# A helical minibinder against a PRD domain

The starting design is a three-helix minibinder that lies across a helical face of its target, a PRD domain-containing protein from Enterobacteriaceae.

Target sequence: EKEYALSSHELNGRLSELLGHIPLEVMATCKRIISLAQERLGKLQDSIYISLTDHCQFAIKRFQQNVLLPNPLLWDIQRLYPKEFQLGEEALTIIDKRLGVQLPKDEVGFIAMHLVSAQ

Starting design: MSEREREREREREEKLERAGLLLIIVKKKLKTAPDLNEEDYRDVLEFLDNLEKYIERHGPENEEAVEIIKAAIGVLKKRVKKMLKEKEEKKKQ

A model of the two together, with the target as the first chain:
């Protein structure tokens, strides 16, 4: 349905927000994560640069505010998408090493689903 | 003036205002950017290259707001390239 795919105008709005609000270090970190994911999964849709980076910035802000977003499907995602789940775990390690932010394990599942959707 | 023409003009003006604010924010971000290492700057440049590719494939043609977004990316890339070059030159001292 159209609600699951953004129009080009909505994506241009997302680009403006990304450039204005996402720190350079978050861009670099997400580029590294996407590169790793593409090595293991193959080419991902270009929209992953927008969706994953926006998600990661939002997750970092939640962490800094001590707001937890539980993932009720975490176990299901691990079972159904083990490669993407492992990449989500590695993404959290990359975020920790480069940004000093230890995101909760629920974010593994959210990151994994971004990777699944971009395939 | 039809009601549809007025609505299209408002939408265009809103896009231009948003793109103009984005350029200002990008310039300010460059003035306060953290001290990244060479690898991080290269990753930023590759990230921005992929955003440019996305715009080329999916952006609407002949829209002023899109051109301003492209210009903002260009300004950011030029500054990041300069910062990377400065980092490389300091290592050679």
């Amino acid at each position: 349905e159209k609600e699951y795919a953004l129009s080009s105008h909505e994506l241009n709005g997302r680009l403006s927000e990304l450039l204005g609000h996402i720190p350079l270090e978050v861009m670099a970190t997400c580029k590294r994560i996407i590169s790793l994911a593409q090595e293991r999964l193959g080419k991902l849709q270009d929209s992953i640069y927008i969706s994953l980076t926006d998600h990661c910035q939002f997750a970092i802000k939640r962490f800094q505010q001590n707001v937890l977003l539980p993932n009720p499907l975490l176990w299901d995602i691990q079972r159904l998408y083990p490669k993407e789940f492992q990449l989500g775990e590695e993404a959290l390690t990359i975020i920790d090493k480069r940004l000093g932010v230890q995101l909760p394990k629920d974010e593994v599942g959210f990151i994994a689903m971004h990777l699944v959707s971009a395939q | 003036m039809s009601e549809r023409e007025r609505e299209r003009e408002r939408e265009r003006e809103e896009k231009l205002e948003r793109a103009g604010l984005l350029l200002i924010i990008v310039k300010k971000k460059l003035k306060t950017a953290p001290d990244l290492n060479e690898e991080d700057y290269r990753d930023v440049l590759e990230f921005l290259d992929n955003l440019e590719k996305y715009i080329e494939r999916h952006g609407p043609e002949n829209e002023e707001a899109v051109e301003i977004i492209k210009a903002a990316i260009g300004v950011l890339k030029k500054r990041v390239k300069k910062m990377l070059k400065e980092k490389e030159e300091k290592k050679k001292q």

The binder's helix 1 runs past target Ser16, Leu19 and Gly20, and the following loop covers target Leu24 and Glu25. Helix 2 brings acidic side chains to target Lys31, Arg32 and Arg98, and hydrophobic ones to Leu15, Met27 and Tyr49. Helix 3 adds contacts with target Leu19 and Leu24.

All structures and binding effects here are computed, not measured, and may be mistaken. Each trial edits the best binder so far, called the incumbent, and is compared with it.

## The central hydrophobic patch

Trial 1 is V44D/L51I. In helix 2, binder Val44 rests on target Leu24 and Ala28, and binder Leu51 on target Leu15. All told, the variant is predicted to bind far more weakly. It has no reliable placement on the target. Burying a carboxylate against nonpolar side chains is a likely cause, although the branched isoleucine may also fit poorly.

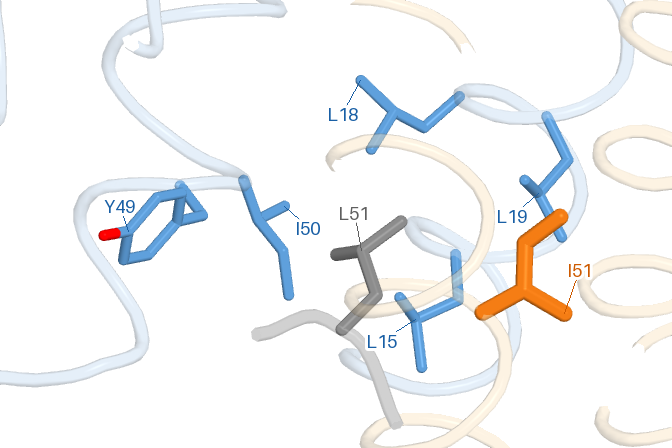
L51I laid onto the earlier pose near target Leu15, Leu19 and Ile50, with the old side chain gray, the new one orange and target residues blue. In every panel, a dashed line is a polar contact in that particular model; some don't hold up in repeat predictions, and the text doesn't count them.

Trial 2, V26M/I69L, changes binder Val26, which lies against target Leu19, and binder Ile69, which only grazes target Asn12, Ser16 and Leu19. With these edits, the modeled complex seems about as tightly bound. Met26 keeps little contact with target Leu19, while Leu69 settles against target Asn12 and Leu15. The loss and gain may cancel, and neither edit is kept.

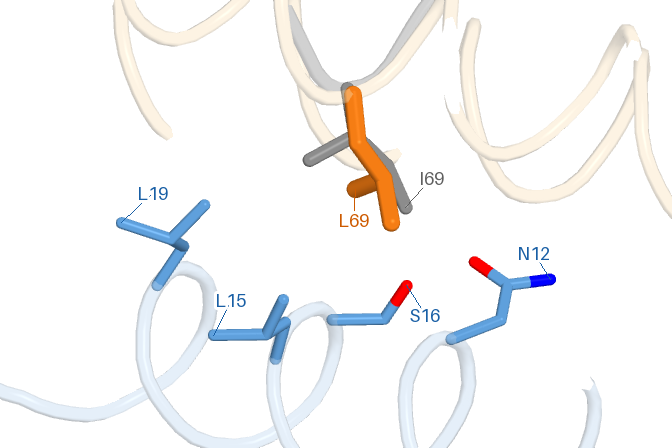
I69L beside target Asn12, Leu15, Ser16 and Leu19.

Trial 3 is K29T/F47Q. Binder Lys29 touches target Gly20 and Leu24 and hydrogen-bonds to the backbone of target Ile22; binder Phe47 sits among target Met27, Lys31, Tyr49 and Thr53. As modeled, the pair appears to impair binding severely. No dependable pose remains. Glutamine probably cannot replace the ring's broad nonpolar surface, but threonine may share the blame.

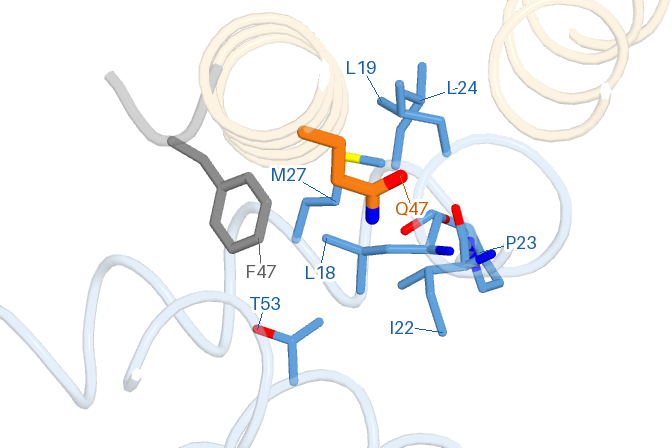
F47Q laid onto the earlier pose, near target Leu24, Met27 and Thr53.

Trial 4 makes the single edit L36R, at the binder loop leucine that covers target Leu24 and Glu25. The variant is predicted to bind far more weakly, and its position on the target becomes uncertain. Although arginine could in principle pair with the glutamate, this site seems to need a hydrophobic cover for target Leu24.

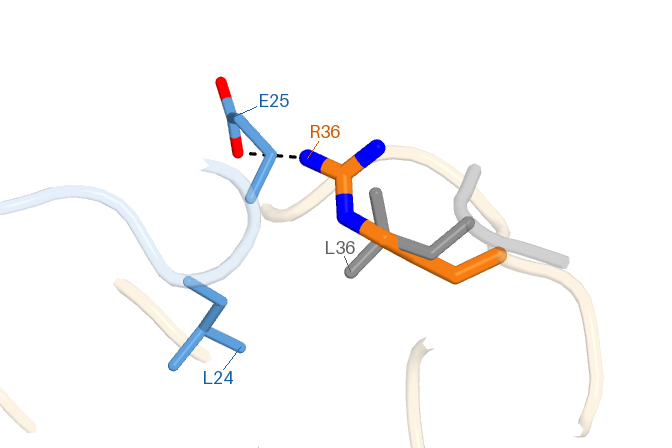
L36R beside target Leu24 and Glu25.

Trial 5 is E46Q/F47M. Binder Glu46 forms a salt bridge with target Lys31, which also borders the site holding binder Phe47. With both edits, the computed complex seems far more loosely bound. Its new contacts cannot be trusted. Methionine is hydrophobic, so either the flat aromatic shape or the neighboring charge may matter, or both.

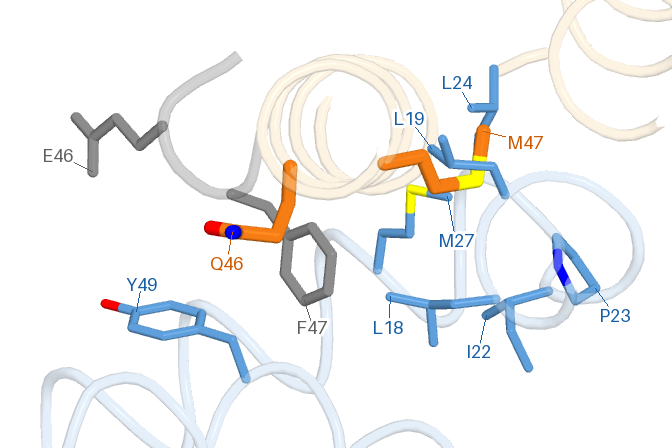
E46Q/F47M laid onto the earlier pose, near target Leu24, Met27 and Tyr49.

## Along helices 1 and 2

Trial 6 is L22K/E63T. Binder Leu22 lies on target Ser16 and Leu19, while binder Glu63 just brushes target His9. The edits appear to leave predicted binding essentially unaffected. Neither new residue holds a contact, the binder shifts, and its Lys29 lets go of target Ile22 and Leu24. These contacts seem dispensable, though the shift may compensate for their loss.

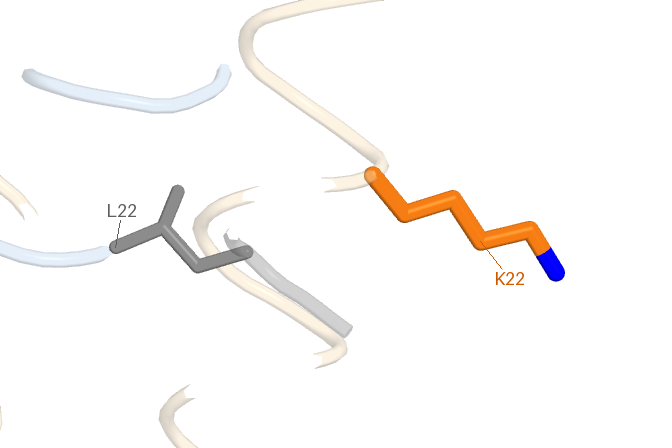
L22K, with the old binder laid onto the new pose and no target residue close enough to draw.

Trial 7, K15L/H58T, replaces binder Lys15, which has no lasting target contact, and binder His58, which scarcely reaches target Ser8. All told, the variant is expected to bind more weakly. Neither replacement engages the target, and the contacts do not explain the decline.

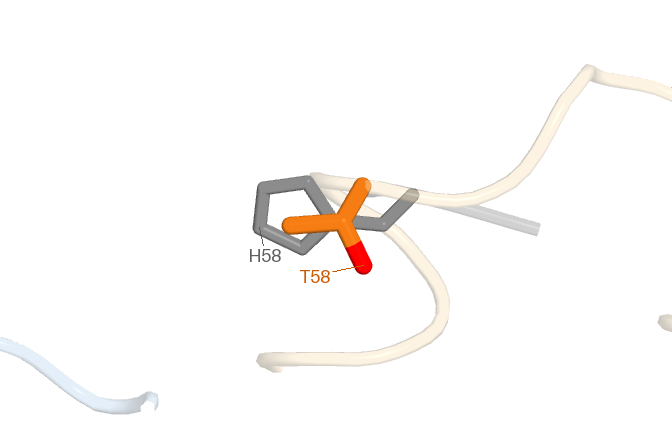
H58T, with no target residue close enough to draw.

Trial 8 is V44A/F47N, at the binder valine facing target Leu24 and Ala28 and the binder ring beside target Met27 and Tyr49. With these edits, the modeled complex seems far more loosely bound, and it lacks a well-defined pose. Both side chains shrink, probably hollowing out the interface. Every pair that replaces Phe47 fares badly, which implicates the ring without isolating it.

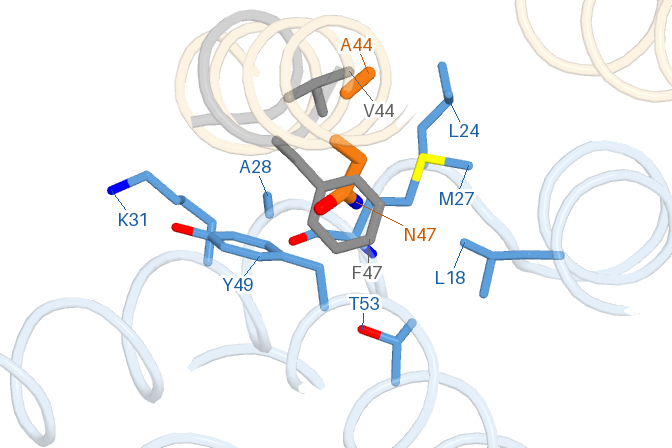
V44A/F47N laid onto the earlier pose, near target Leu24, Met27, Ala28 and Tyr49.

Trial 9 is P34A/E39D. Binder Pro34 leans on target Glu25, and binder Glu39 forms salt bridges with target Arg32 and Arg98. As modeled, the pair appears to leave binding about the same. Both positions lose steady contact with the target, suggesting that they contribute little. The starting design remains the incumbent.

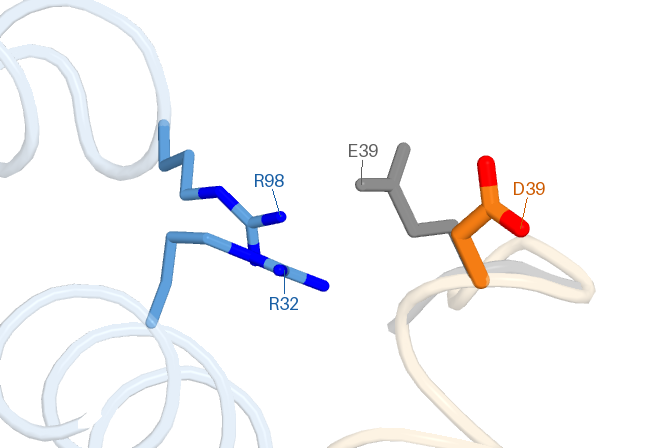
E39D with target Arg32 and Arg98.

## Around target His9

Trial 10 is K15D, at a binder lysine in helix 1 that has no regular partner on the target. The variant is predicted to bind more strongly and becomes the incumbent. Asp15 hydrogen-bonds to target His9, and binder Arg18, Pro34 and Asp40 gain contacts with target Gly13, Leu24 and Ala28, respectively. A short carboxylate can accept a hydrogen bond from histidine, which neither the lysine nor the earlier leucine side chain can do. That bond plausibly anchors this stretch of the helix.

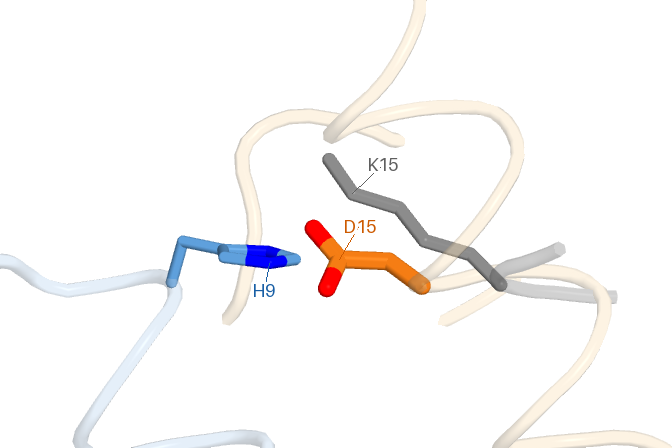
K15D with target His9.

Trial 11, E14P, replaces binder Glu14, which also hydrogen-bonds to target His9 in the incumbent. With E14P, the computed complex seems about as tightly bound, and the edit is not kept. Proline makes no steady contact. Elsewhere contacts are traded: binder Arg18 gains target Ser16, for example, while binder Val44 loses target Met27. Proline usually disturbs a helix, but the rearrangement may offset that cost.

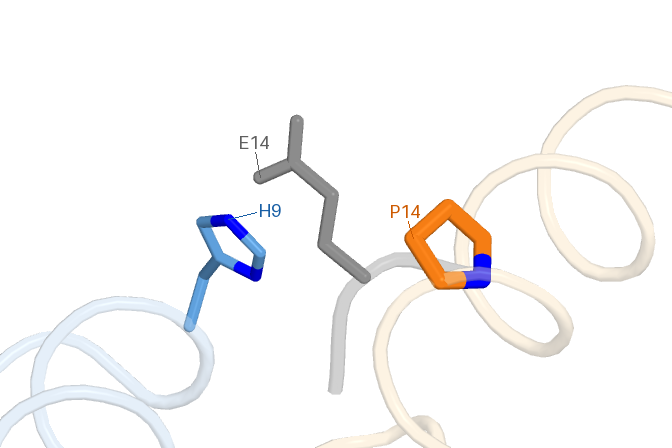
E14P with target His9.

## Polar contacts around the patch

Trial 12 is N50F/R57Y. Binder Asn50 touches and hydrogen-bonds to target Tyr49, and binder Arg57 pairs with target Asp46. The edits appear to leave modeled binding largely unaffected and are not carried forward. Phe50 lies against target Asp46 and Tyr49, while Tyr57 finds no stable partner. Added packing may balance the lost polar bonds.

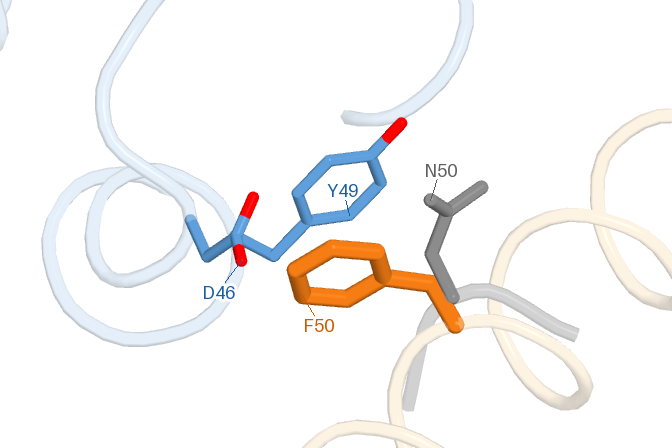
N50F beside target Asp46 and Tyr49.

Trial 13 is E11P/K29I. Binder Glu11 rests against target His9, and binder Lys29 donates its hydrogen bond to the backbone of target Ile22. All told, the variant is predicted to bind far more weakly, with no trustworthy pose. Isoleucine, like the earlier threonine, branches close to the main chain and may crowd this site. Proline may also distort helix 1, so the cause remains open.

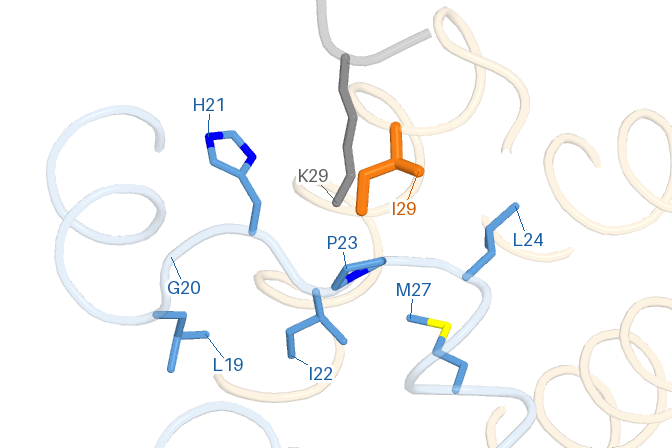
K29I near target Gly20, Ile22, Leu24 and Met27.

Trial 14 is D43N. Binder Asp43 lies against target Ala28 and Lys31 and forms salt bridges with target Arg32 and Arg98. With D43N, the modeled complex seems far more loosely bound, and the binder can no longer be placed with confidence. Asparagine is nearly the same size as aspartate, so the missing negative charge beside this basic cluster is the likely reason.

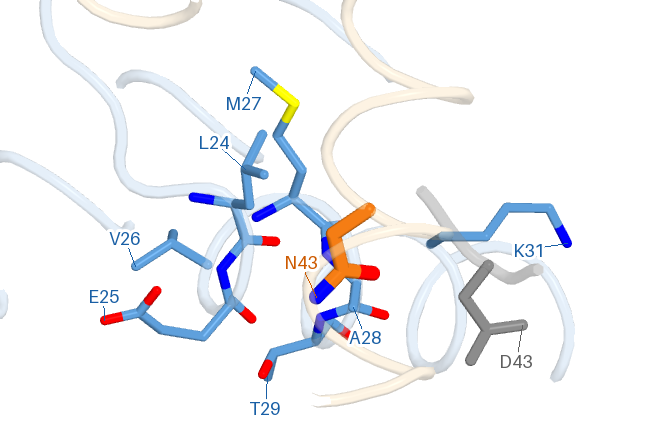
D43N laid onto the earlier pose, near target Leu24, Met27, Ala28 and Lys31.

Trial 15 makes E39D alone, one helical turn away, where the incumbent's Glu39 touches and pairs with target Arg32. The edit appears to leave predicted binding unchanged and is not kept. The shorter aspartate loses that contact, as in trial 9. Salt bridges to the same arginine can evidently differ in worth, perhaps because Glu39 sits nearer the edge than Asp43, where water competes.

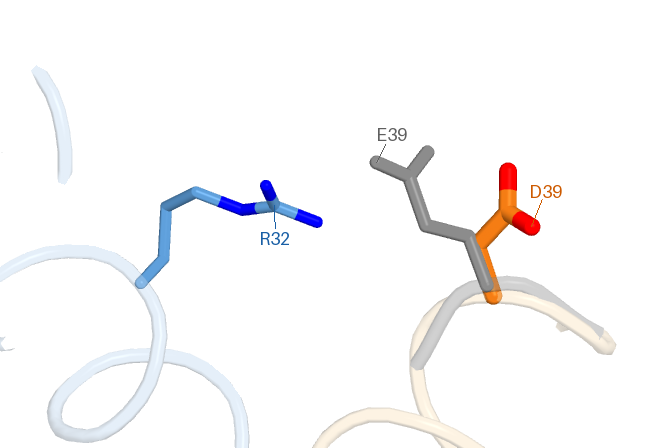
E39D with target Arg32.

## Near target Gly20 and Leu11

Trial 16 is K29N/G59L. Binder Lys29 bonds to the backbone of target Ile22, while binder Gly59, in the loop after helix 2, only skims target Asn12. All told, the variant is predicted to bind far more strongly, and both edits join K15D in the incumbent.

Asn29 hydrogen-bonds to the backbone of target Gly20, and Leu59 nestles against target Ser8 and Leu11. Binder Glu14 and Asp15 gain packing with target His9, although binder His58 and Pro60 lose their contacts with target Asn12. Leucine probably covers nonpolar surface that glycine leaves open, and asparagine may give up less flexibility than lysine to make its bond. This trial cannot divide the credit between them.

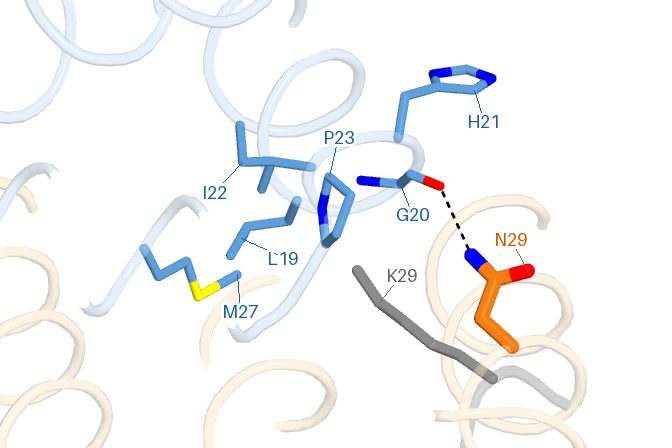
K29N near target Leu19, Gly20, His21 and Ile22.

Trial 17, N29K/L36M, changes the binder asparagine bonded to target Gly20 and the binder leucine over target Leu24 and Glu25. With these edits, the computed complex seems more loosely bound, so the incumbent stands. Lys29 bonds to the backbone of target Leu19 and Ile22, Met36 keeps the leucine's partners, and binder Asp40 loses touch with target Ala28. Both replacements are more flexible and may cost more to hold in place, but neither is tested alone.

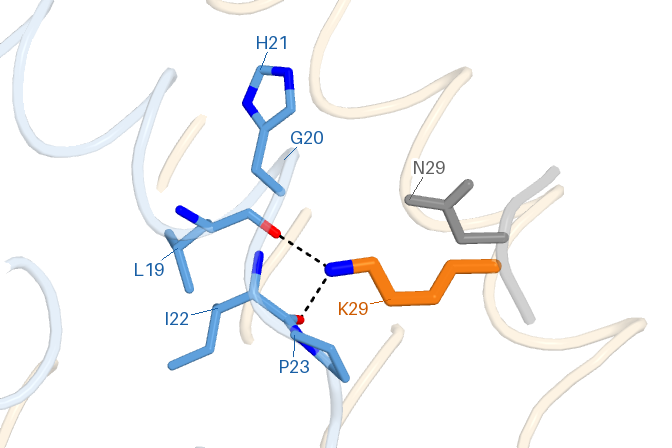
N29K near target Leu19, Gly20 and Ile22.

Trial 18 is L59F, at the binder leucine resting on target Ser8 and Leu11. As modeled, the edit appears to impair binding, and leucine stays. Phenylalanine touches the same residues, but the adjacent binder His58 loses a hydrogen bond to target Asp46. The larger ring may push its neighbor out of position, which suggests that this site suits moderate bulk.

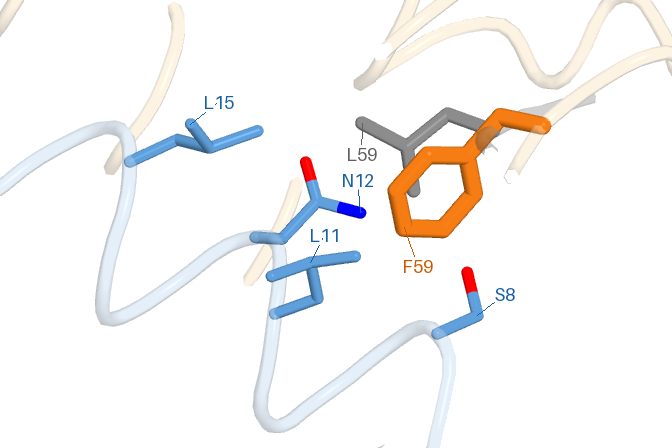
L59F beside target Ser8, Leu11, Asn12 and Leu15.

## The whole interface

The best design overall is K15D/K29N/G59L. It is predicted to bind far more strongly than the starting design, and its interface is modeled with confidence.

Final design: MSEREREREREREEDLERAGLLLIIVKKNLKTAPDLNEEDYRDVLEFLDNLEKYIERHLPENEEAVEIIKAAIGVLKKRVKKMLKEKEEKKKQ

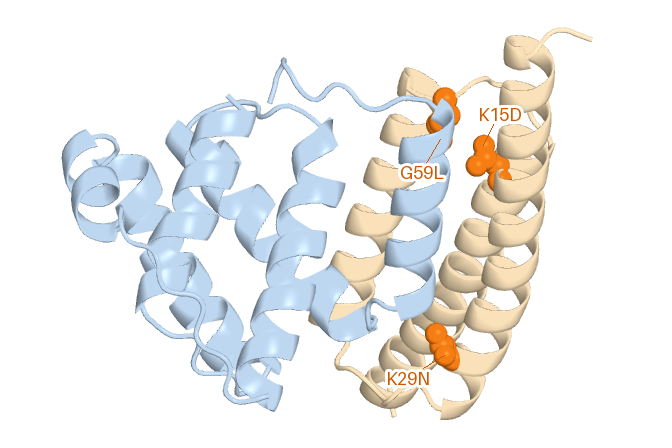
The final complex, with the target pale blue, the binder pale orange and the side chains changed by K15D/K29N/G59L as orange spheres.

The predictions favor a binder with a hydrophobic center and a well-placed acid beside it. Single edits give the clearest support to binder Leu36 over target Leu24, and to binder Asp43 against target Arg32 and Arg98. Paired edits also point to an aromatic ring at binder position 47 and a compact hydrophobic side chain at 44, both near target Met27.

Beyond that center, the predictions favor aspartate at binder position 15, facing target His9. They also favor the combination of a short hydrogen-bonding side chain at 29, for the backbone of target Gly20, with leucine at 59, against target Ser8 and Leu11. Binder positions 14 and 39 appear more forgiving, as do 22, 26, 34, 50, 57, 63 and 69 in the pairs tried.

The models argue against putting charge into the hydrophobic center, neutralizing Asp43, or enlarging Leu59 to phenylalanine. With less certainty, they also disfavor replacing Phe47 or placing threonine or isoleucine at binder position 29.